A lysine projects from a helix near the C-terminal end of the target, its long hydrocarbon stem tipped with a positive charge. The target is a response regulator receiver from Thermodesulfobacteriota, and the binder is a 112-residue nanobody. All structures and binding outcomes here come from computation, with nothing measured.

Target sequence: MNKSIRVLVVDDEDRFRENIVRILNDCGLEAEGAEDGEQALNLVKEYEFDVILLDMKMPGLSGEGTLRSMRSTGIDAEVVVLTGHASVSGALSMMELGAFDYLLKPASVSEMLRKVKLAGEKKRQRNKRSASRNMKSDMD

Starting nanobody: EVQLVESGGGLVQAGGSLRLSCVASGIELFEDLKAWYRQPPGNERDWVATIDDDFTNDADSVKGRFTVSRDNAKNTLYLQMNSLEPEDTATYYCWDYDNMIWGQGTLVTVSS

A model of the two together, with the target as the first chain:
Amino acid sequence: MNKSIRVLVVDDEDRFRENIVRILNDCGLEAEGAEDGEQALNLVKEYEFDVILLDMKMPGLSGEGTLRSMRSTGIDAEVVVLTGHASVSGALSMMELGAFDYLLKPASVSEMLRKVKLAGEKKRQRNKRSASRNMKSDMD
Amino acid sequence: EVQLVESGGGLVQAGGSLRLSCVASGIELFEDLKAWYRQPPGNERDWVATIDDDFTNDADSVKGRFTVSRDNAKNTLYLQMNSLEPEDTATYYCWDYDNMIWGQGTLVTVSS
Repeated sequence: MNKSIRVLVVDDEDRFRENIVRILNDCGLEAEGAEDGEQALNLVKEYEFDVILLDMKMPGLSGEGTLRSMRSTGIDAEVVVLTGHASVSGALSMMELGAFDYLLKPASVSEMLRKVKLAGEKKRQRNKRSASRNMKSDMD
Repeated sequence: EVQLVESGGGLVQAGGSLRLSCVASGIELFEDLKAWYRQPPGNERDWVATIDDDFTNDADSVKGRFTVSRDNAKNTLYLQMNSLEPEDTATYYCWDYDNMIWGQGTLVTVSS
């Protein structure tokens, strides 16, 4: 019955991103990385993700710009924002854009995993309600 | 100071079993994520299994053959290895995710 929660990790720091992907996969989730906002937007158009860990500060398209773009194209994955202490006010504005929660870097692995699992549960519950209603009204 | 000490390695014939132990000292957190990794001779460390209070997860290569468990009263992590194959030959390490610390390793050699 239970599919693994599928997670996209978006962060421009290669070593940090690769470590987080490895840890999440060690814990039975299905994680992969994107090195910037543009790569993330390409991946979410091709593949469905339950949770996105989204870094606030990236060169090029920012975390906020990435979230806005995902929402404008109908992507409803739950977003957990990764932020440093200097960026907390930006993380709070992303909460107003509908992000699920945020993590201060450096976050413990246990705290990160807990928030990712809670976000994934919310996405799964939303999908179940939508699938139930859509079965009766599905046109195609 | 957190220290992890592995033991139980040795030479075993293919098809055999071993149980590895990892004893933690200086640990203030029994509930943290722990893992076993292994490093085959001349290769990178590979993930073997992860355990938390709520779950375990095993690498595909050991699924059904290896079981990770722990005894919090003894502050000890275990790896039960059954149906061993020569490709399981490696130095086995325990790992603490939150403290980012390795043990010293224990060598397992599986002969044909």

Numbering is sequential along each chain, without an antibody scheme. Every change is made in the binder, on the running best.

## Variant 1: F30S/L33V

Binder Phe30 and Leu33 sit in CDR1, with no assignable contacts because the starting design has no reliable pose. Scoring F30S/L33V suggests poorer binding to the target. The variant also lacks a reliable pose, so contacts cannot explain the drop. The start remains the running best.

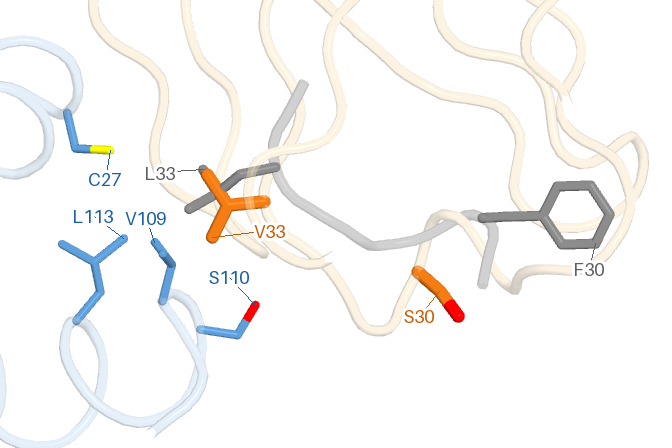
L33V and F30S, with old side chains gray, new ones orange, and target Cys27, Val109, Ser110 and Leu113 blue. Each close-up shows one of several predicted models, with close polar atoms joined by dashes; the discussion ignores those that don't recur across predictions.

## Variant 2: D52F/F55W

Binder Asp52 and Phe55, in CDR2, likewise have no defined partners. Variant D52F/F55W behaves as a greatly improved binder in the prediction and becomes the running best. A pose emerges: Phe52 rests against target Ser110, Leu113 and Arg114, and Trp55 against target Ile5, Leu29 and Lys117. The rings probably bury hydrophobic surface, including the stems of the basic side chains, though neither change can be credited alone.

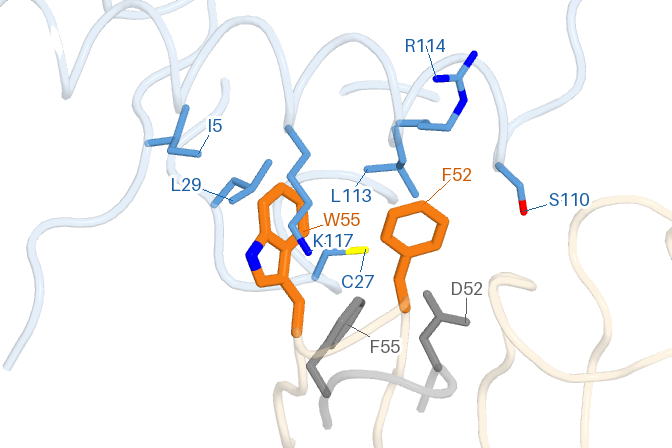
D52F and F55W beside target Ile5, Leu29, Leu113, Arg114 and Lys117.

## Variant 3: L33G/D54G

Binder Leu33 lies against target Val109 and Leu113 and hydrogen-bonds through its backbone to Ser110, while binder Asp54 forms a salt bridge with target Lys117. The computed binding verdict for L33G/D54G is much worsened. Gly33 only grazes target Ser110, Gly54 has no lasting contact, and binder Trp55 leaves target Ile5. Lost packing and charge pairing likely outweigh contacts gained elsewhere.

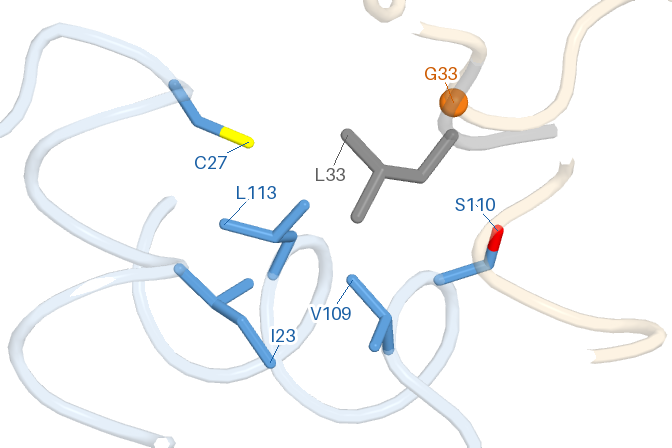
L33G near target Val109, Ser110 and Leu113.

## Variant 4: E31K/F52L/N57Y/D98N

Binder Glu31 brushes target Ser110, and Phe52 covers the helix there. Binder Asn57 hydrogen-bonds to the target backbone at Asn25 and Asp26, as CDR3's Asp98 does at Val109 and Ser110. In this variant, predicted recognition of the target is far poorer than in the running best. No dependable pose remains, and the responsible change cannot be singled out.

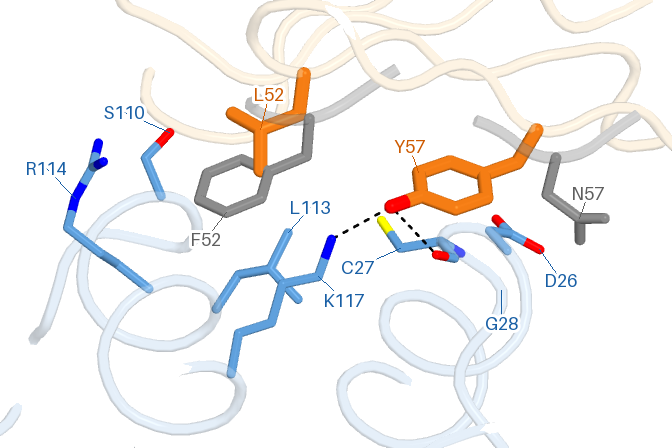
N57Y and F52L with target Asp26, Cys27, Gly28, Leu113 and Arg114.

## Variant 5: L33V/F52L/Y97F/D98G

Binder Leu33, Phe52 and Asp98 gather around target Ser110, and CDR3's Tyr97 touches target Ile23. Together the substitutions sharply reduce predicted affinity. The pose becomes uncertain. Glycine cannot supply aspartate's side-chain hydrogen bonds, which is one plausible cause among several.

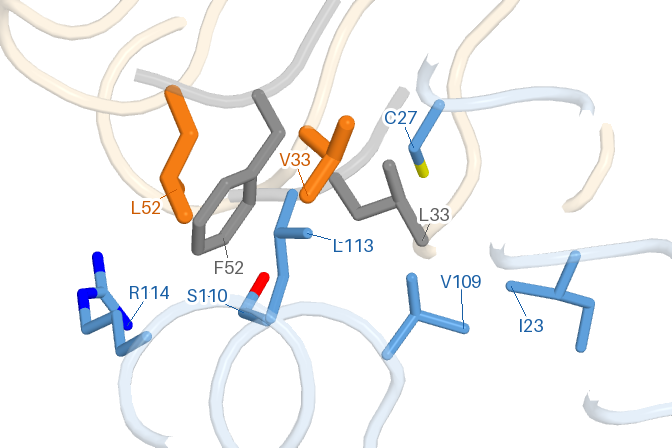
L33V and F52L facing target Val109, Ser110, Leu113 and Arg114.

## Variant 6: L33T/F52H/T56S/N57D

Binder Leu33 and Phe52 share target Leu113. Binder Thr56 skims target Cys27, and Asn57 lies along target Asn25 to Gly28. When these changes are applied, modelled contact with the target should weaken greatly. The binder has no clear placement, perhaps because more polar groups meet a hydrophobic patch and Asp57 lacks asparagine's hydrogen-bond donor.

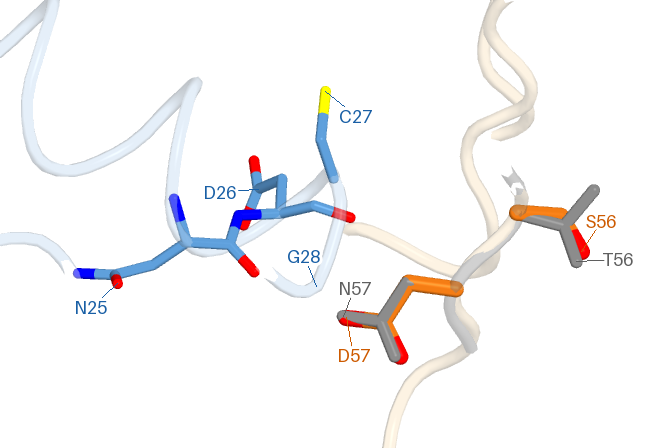
N57D and T56S, laid onto the earlier design's pose, with target Asn25 to Gly28.

## Variant 7: L33Y/D53N

Binder Leu33 nestles against target Val109 and Leu113, and binder Asp53 pairs with target Lys117. Scoring L33Y/D53N suggests much poorer binding. No trustworthy pose results. Tyrosine may be too bulky here, and asparagine gives up the charge that a salt bridge needs.

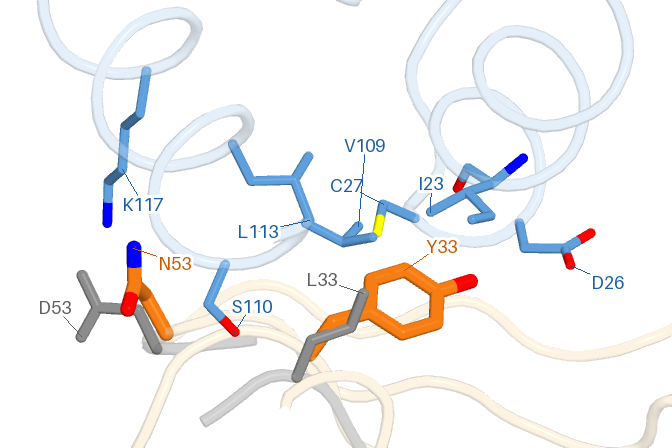
L33Y and D53N, overlaid on the earlier pose, near target Val109, Leu113 and Lys117.

## Variant 8: D53W/W55E

Binder Asp53 pairs with target Lys117, while Trp55 lies against that lysine and target Ile5 and Leu29. Variant D53W/W55E is modelled as a compromised binder. Glu55 now bridges to Lys117, binder Asp54 loses its bridge, and Trp53 only brushes target Arg114. Binder Asp32 gains a salt bridge to that arginine, but the new charge pairs apparently cannot replace what is lost.

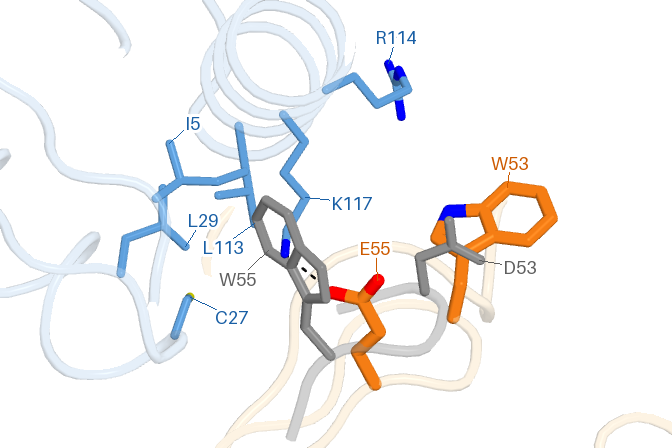
W55E and D53W among target Ile5, Leu29, Arg114 and Lys117.

## Variant 9: L33D/T56S

Binder Leu33 covers target Val109 and Leu113, whereas Thr56 hardly reaches target Cys27. The predicted verdict on L33D/T56S is severely worsened binding. The pose is unresolved. Placing a carboxylate against hydrophobic side chains seems the likelier cause, although it is not isolated.

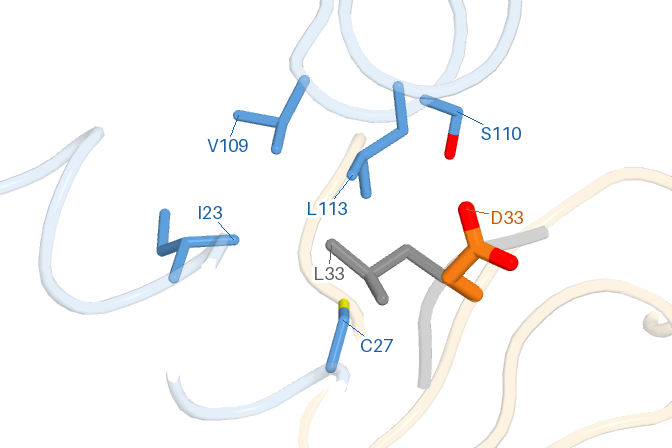
L33D, placed on the earlier pose, beside target Val109, Ser110 and Leu113.

## Variant 10: F52D/D53Y

Binder Phe52 spans target Ser110, Leu113 and Arg114, next to the bridge from Asp53 to target Lys117. In the F52D/D53Y variant, computed recognition is far poorer than in the running best. No convincing pose survives, suggesting that binder Trp55 cannot hold the interface without the neighbouring ring and charge.

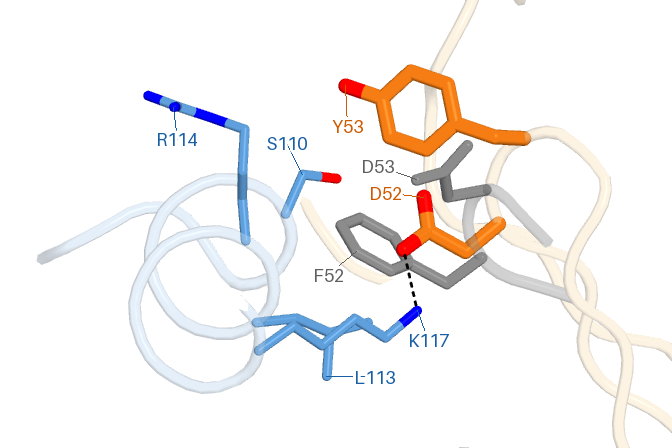
F52D and D53Y along target Ser110, Leu113, Arg114 and Lys117.

## Variant 11: L33V/D98E

Binder Leu33 contacts target Val109, Ser110 and Leu113. Binder Asp98 hydrogen-bonds to target Ser110 and the backbone there and at Val109. The L33V/D98E substitution enhances predicted affinity and is carried forward. Val33 keeps target Leu113, while Glu98 lies against target Ser108 and Val109, retaining the backbone bond to the latter. Binder Tyr97 gains packing against target Asp26. A small resettling of the loops may help, but the contacts give no clear explanation.

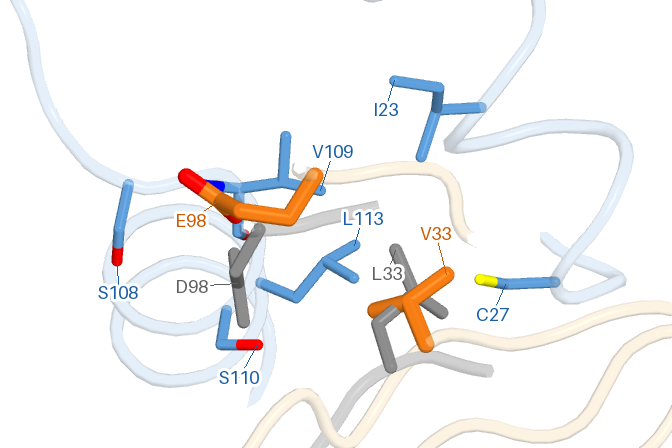
D98E and L33V with target Ser108, Val109, Ser110 and Leu113.

## Variant 12: N57H/Y97Q

Binder Asn57 bonds to the target backbone at Asn25 and Asp26. Binder Tyr97 leans on target Ile23 and Asp26, hydrogen-bonding to the latter. With N57H/Y97Q applied, contact is expected to weaken greatly. The binder cannot be placed reliably. Histidine may miss asparagine's bonding geometry, and glutamine lacks tyrosine's broad ring.

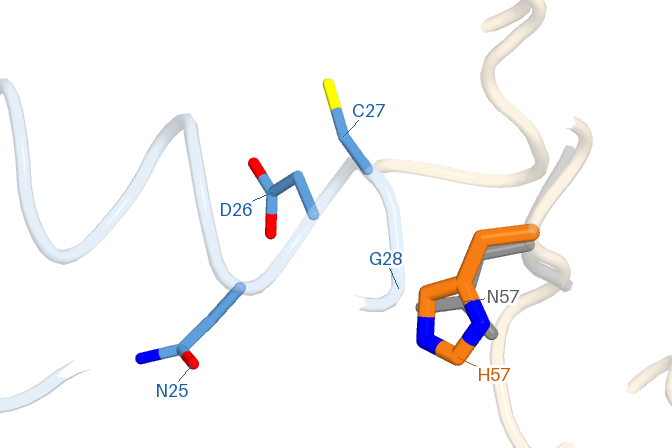
N57H beside target Asn25, Asp26, Cys27 and Gly28.

## Variant 13: E31D/D32L/F52L/E98D

Binder Glu31 and Asp32 graze target Ser110, Phe52 covers target Leu113 and Arg114, and Glu98 meets target Ser108 and Val109. Scoring this combination suggests much poorer binding. Leu52 keeps the ring's partners, Asp31 makes a backbone hydrogen bond with target Arg114, and Asp98 bonds to target Ser110 again. However, binder Asp53 and Asp54 lose their bridges to target Lys117, and Trp55 leaves target Ile5, which may reflect a displaced CDR2.

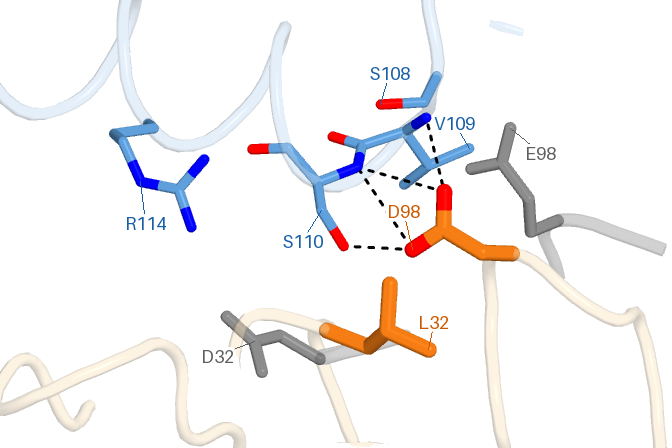
E98D and D32L near target Ser108, Val109, Ser110 and Arg114.

## Variant 14: F30S/T50N

Binder Phe30 has no persistent target contact, while Thr50 sits against target Asp26 and Cys27. For F30S/T50N, the modelled binding verdict is greatly worsened. No credible pose remains. Asparagine may fit poorly in threonine's place, or Phe30 may support the shape of CDR1.

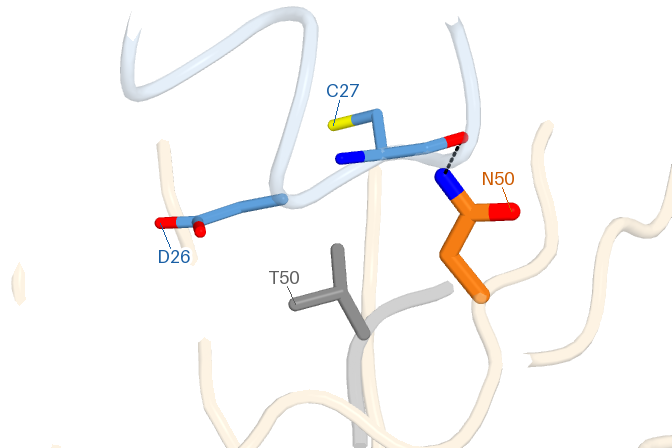
T50N next to target Asp26 and Cys27.

## Variant 15: E31D/T56I/D58Y/E98D

Binder Glu31 and Thr56 lightly touch target Ser110 and Cys27, respectively. Binder Asp58 has no steady partner, and Glu98 meets target Ser108 and Val109. In this variant, predicted recognition improves over the running best, and all the changes are kept.

Asp98 hydrogen-bonds to target Ser110 and the backbone of Val109 and Ser110. Binder Asp31 and Val33 gain backbone hydrogen bonds with target Arg114 and Ser110, respectively. This network may explain the gain, although Ile56 and Tyr58, without lasting contacts, could act indirectly. E31D and E98D also appear in variant 13, which points to D32L or F52L as the trouble there.

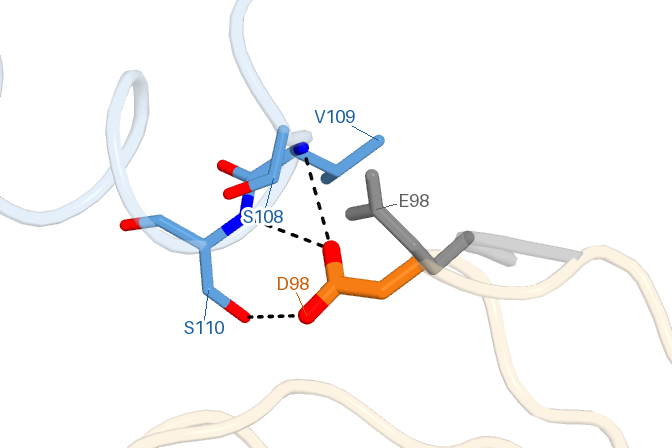
E98D facing target Ser108, Val109 and Ser110.

## Variant 16: V33L/T50G/D53H/Y97I

Binder Val33 touches target Val109 and Leu113, Thr50 and Tyr97 both meet target Asp26, and Asp53 pairs with target Lys117. These substitutions strongly reduce computed affinity. The pose is no longer dependable. Since earlier running bests accommodate Leu33, lost packing or charge at the other positions is the likelier cause.

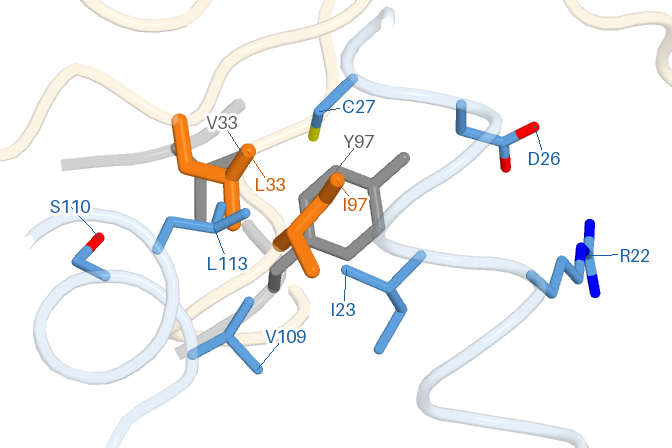
V33L and Y97I among target Ile23, Asp26, Val109 and Leu113.

## Variant 17: F52L/D54E

Binder Phe52 rests on target Ser110, Leu113 and Arg114, and Asp54 bridges to target Lys117. When F52L/D54E is applied, contact is predicted to weaken greatly. Leu52 keeps target Leu113 and Arg114, but Glu54 finds no stable partner, and binder Asp53 switches from target Lys117 to Arg114. Preserving hydrophobicity and charge seems insufficient when side-chain shapes change.

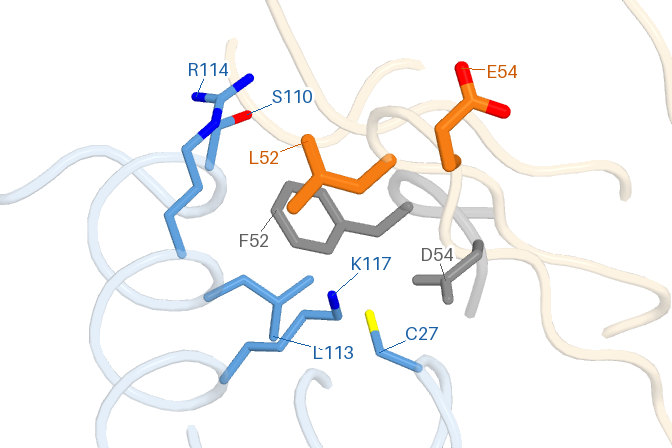
F52L and D54E with target Ser110, Leu113, Arg114 and Lys117.

## Variant 18: L29I/D32L/K34L/F52L

Binder Leu29 and Lys34 make no steady target contact, Asp32 skims target Ser110, and Phe52 covers the helix there. Scoring these changes suggests far poorer binding. The new CDR1 residues do not engage the target, while Leu52 retains target Leu113 and Arg114. Binder Asp53 again trades target Lys117 for Arg114. Every Leu52 variant with a defined pose loses that lysine bridge, so the ring may position CDR2, though F52L is never tested alone.

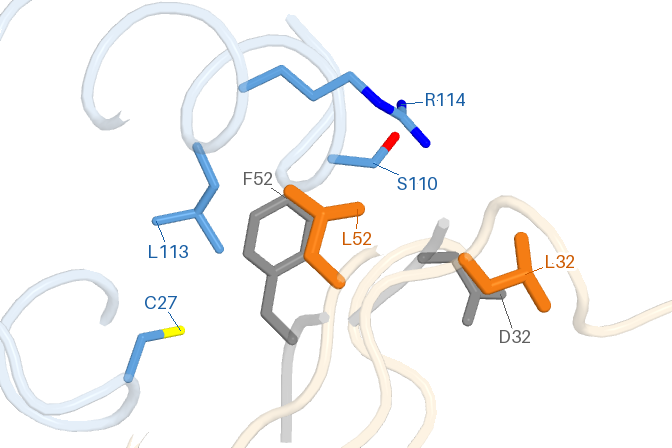
F52L and D32L near target Ser110, Leu113 and Arg114.

## The resulting design

Variant 15 is the overall best, carrying E31D/L33V/D52F/F55W/T56I/D58Y, with position 98 back at aspartate. Its interface is confidently modelled, and its predicted binding is far better than that of the start.

Final nanobody: EVQLVESGGGLVQAGGSLRLSCVASGIELFDDVKAWYRQPPGNERDWVATIFDDWINYADSVKGRFTVSRDNAKNTLYLQMNSLEPEDTATYYCWDYDNMIWGQGTLVTVSS

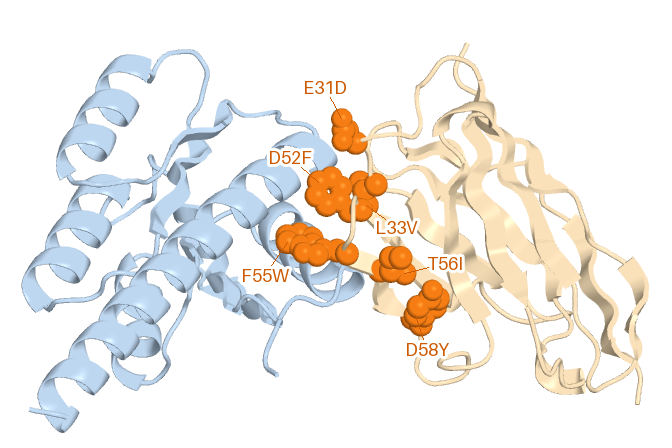
The final complex, with the target pale blue, the binder pale orange, and side chains that differ from the start as orange spheres.

## What this target wants

The predictions favor aromatic anchors in CDR2: Phe52 over target Leu113 and Arg114, and Trp55 among target Ile5, Leu29, Leu113 and Lys117. Between them, binder Asp53 and Asp54 offer short acidic side chains to that lysine. Binder position 33 suits a modest aliphatic residue, valine or leucine. Position 98 suits an acid that can hydrogen-bond to the target backbone around Val109. Binder Thr50, Asn57 and Tyr97 complete the interface around target Asp26 with packing and, for the latter two, hydrogen bonds.

The predictions disfavor variants with leucine, histidine or aspartate at binder position 52, or with glycine, polar or bulky residues at 33. They also disfavor those that replace Trp55, its neighbouring aspartates, or the binder residues around target Asp26. Every variant combines changes, so these preferences for individual positions remain inferences.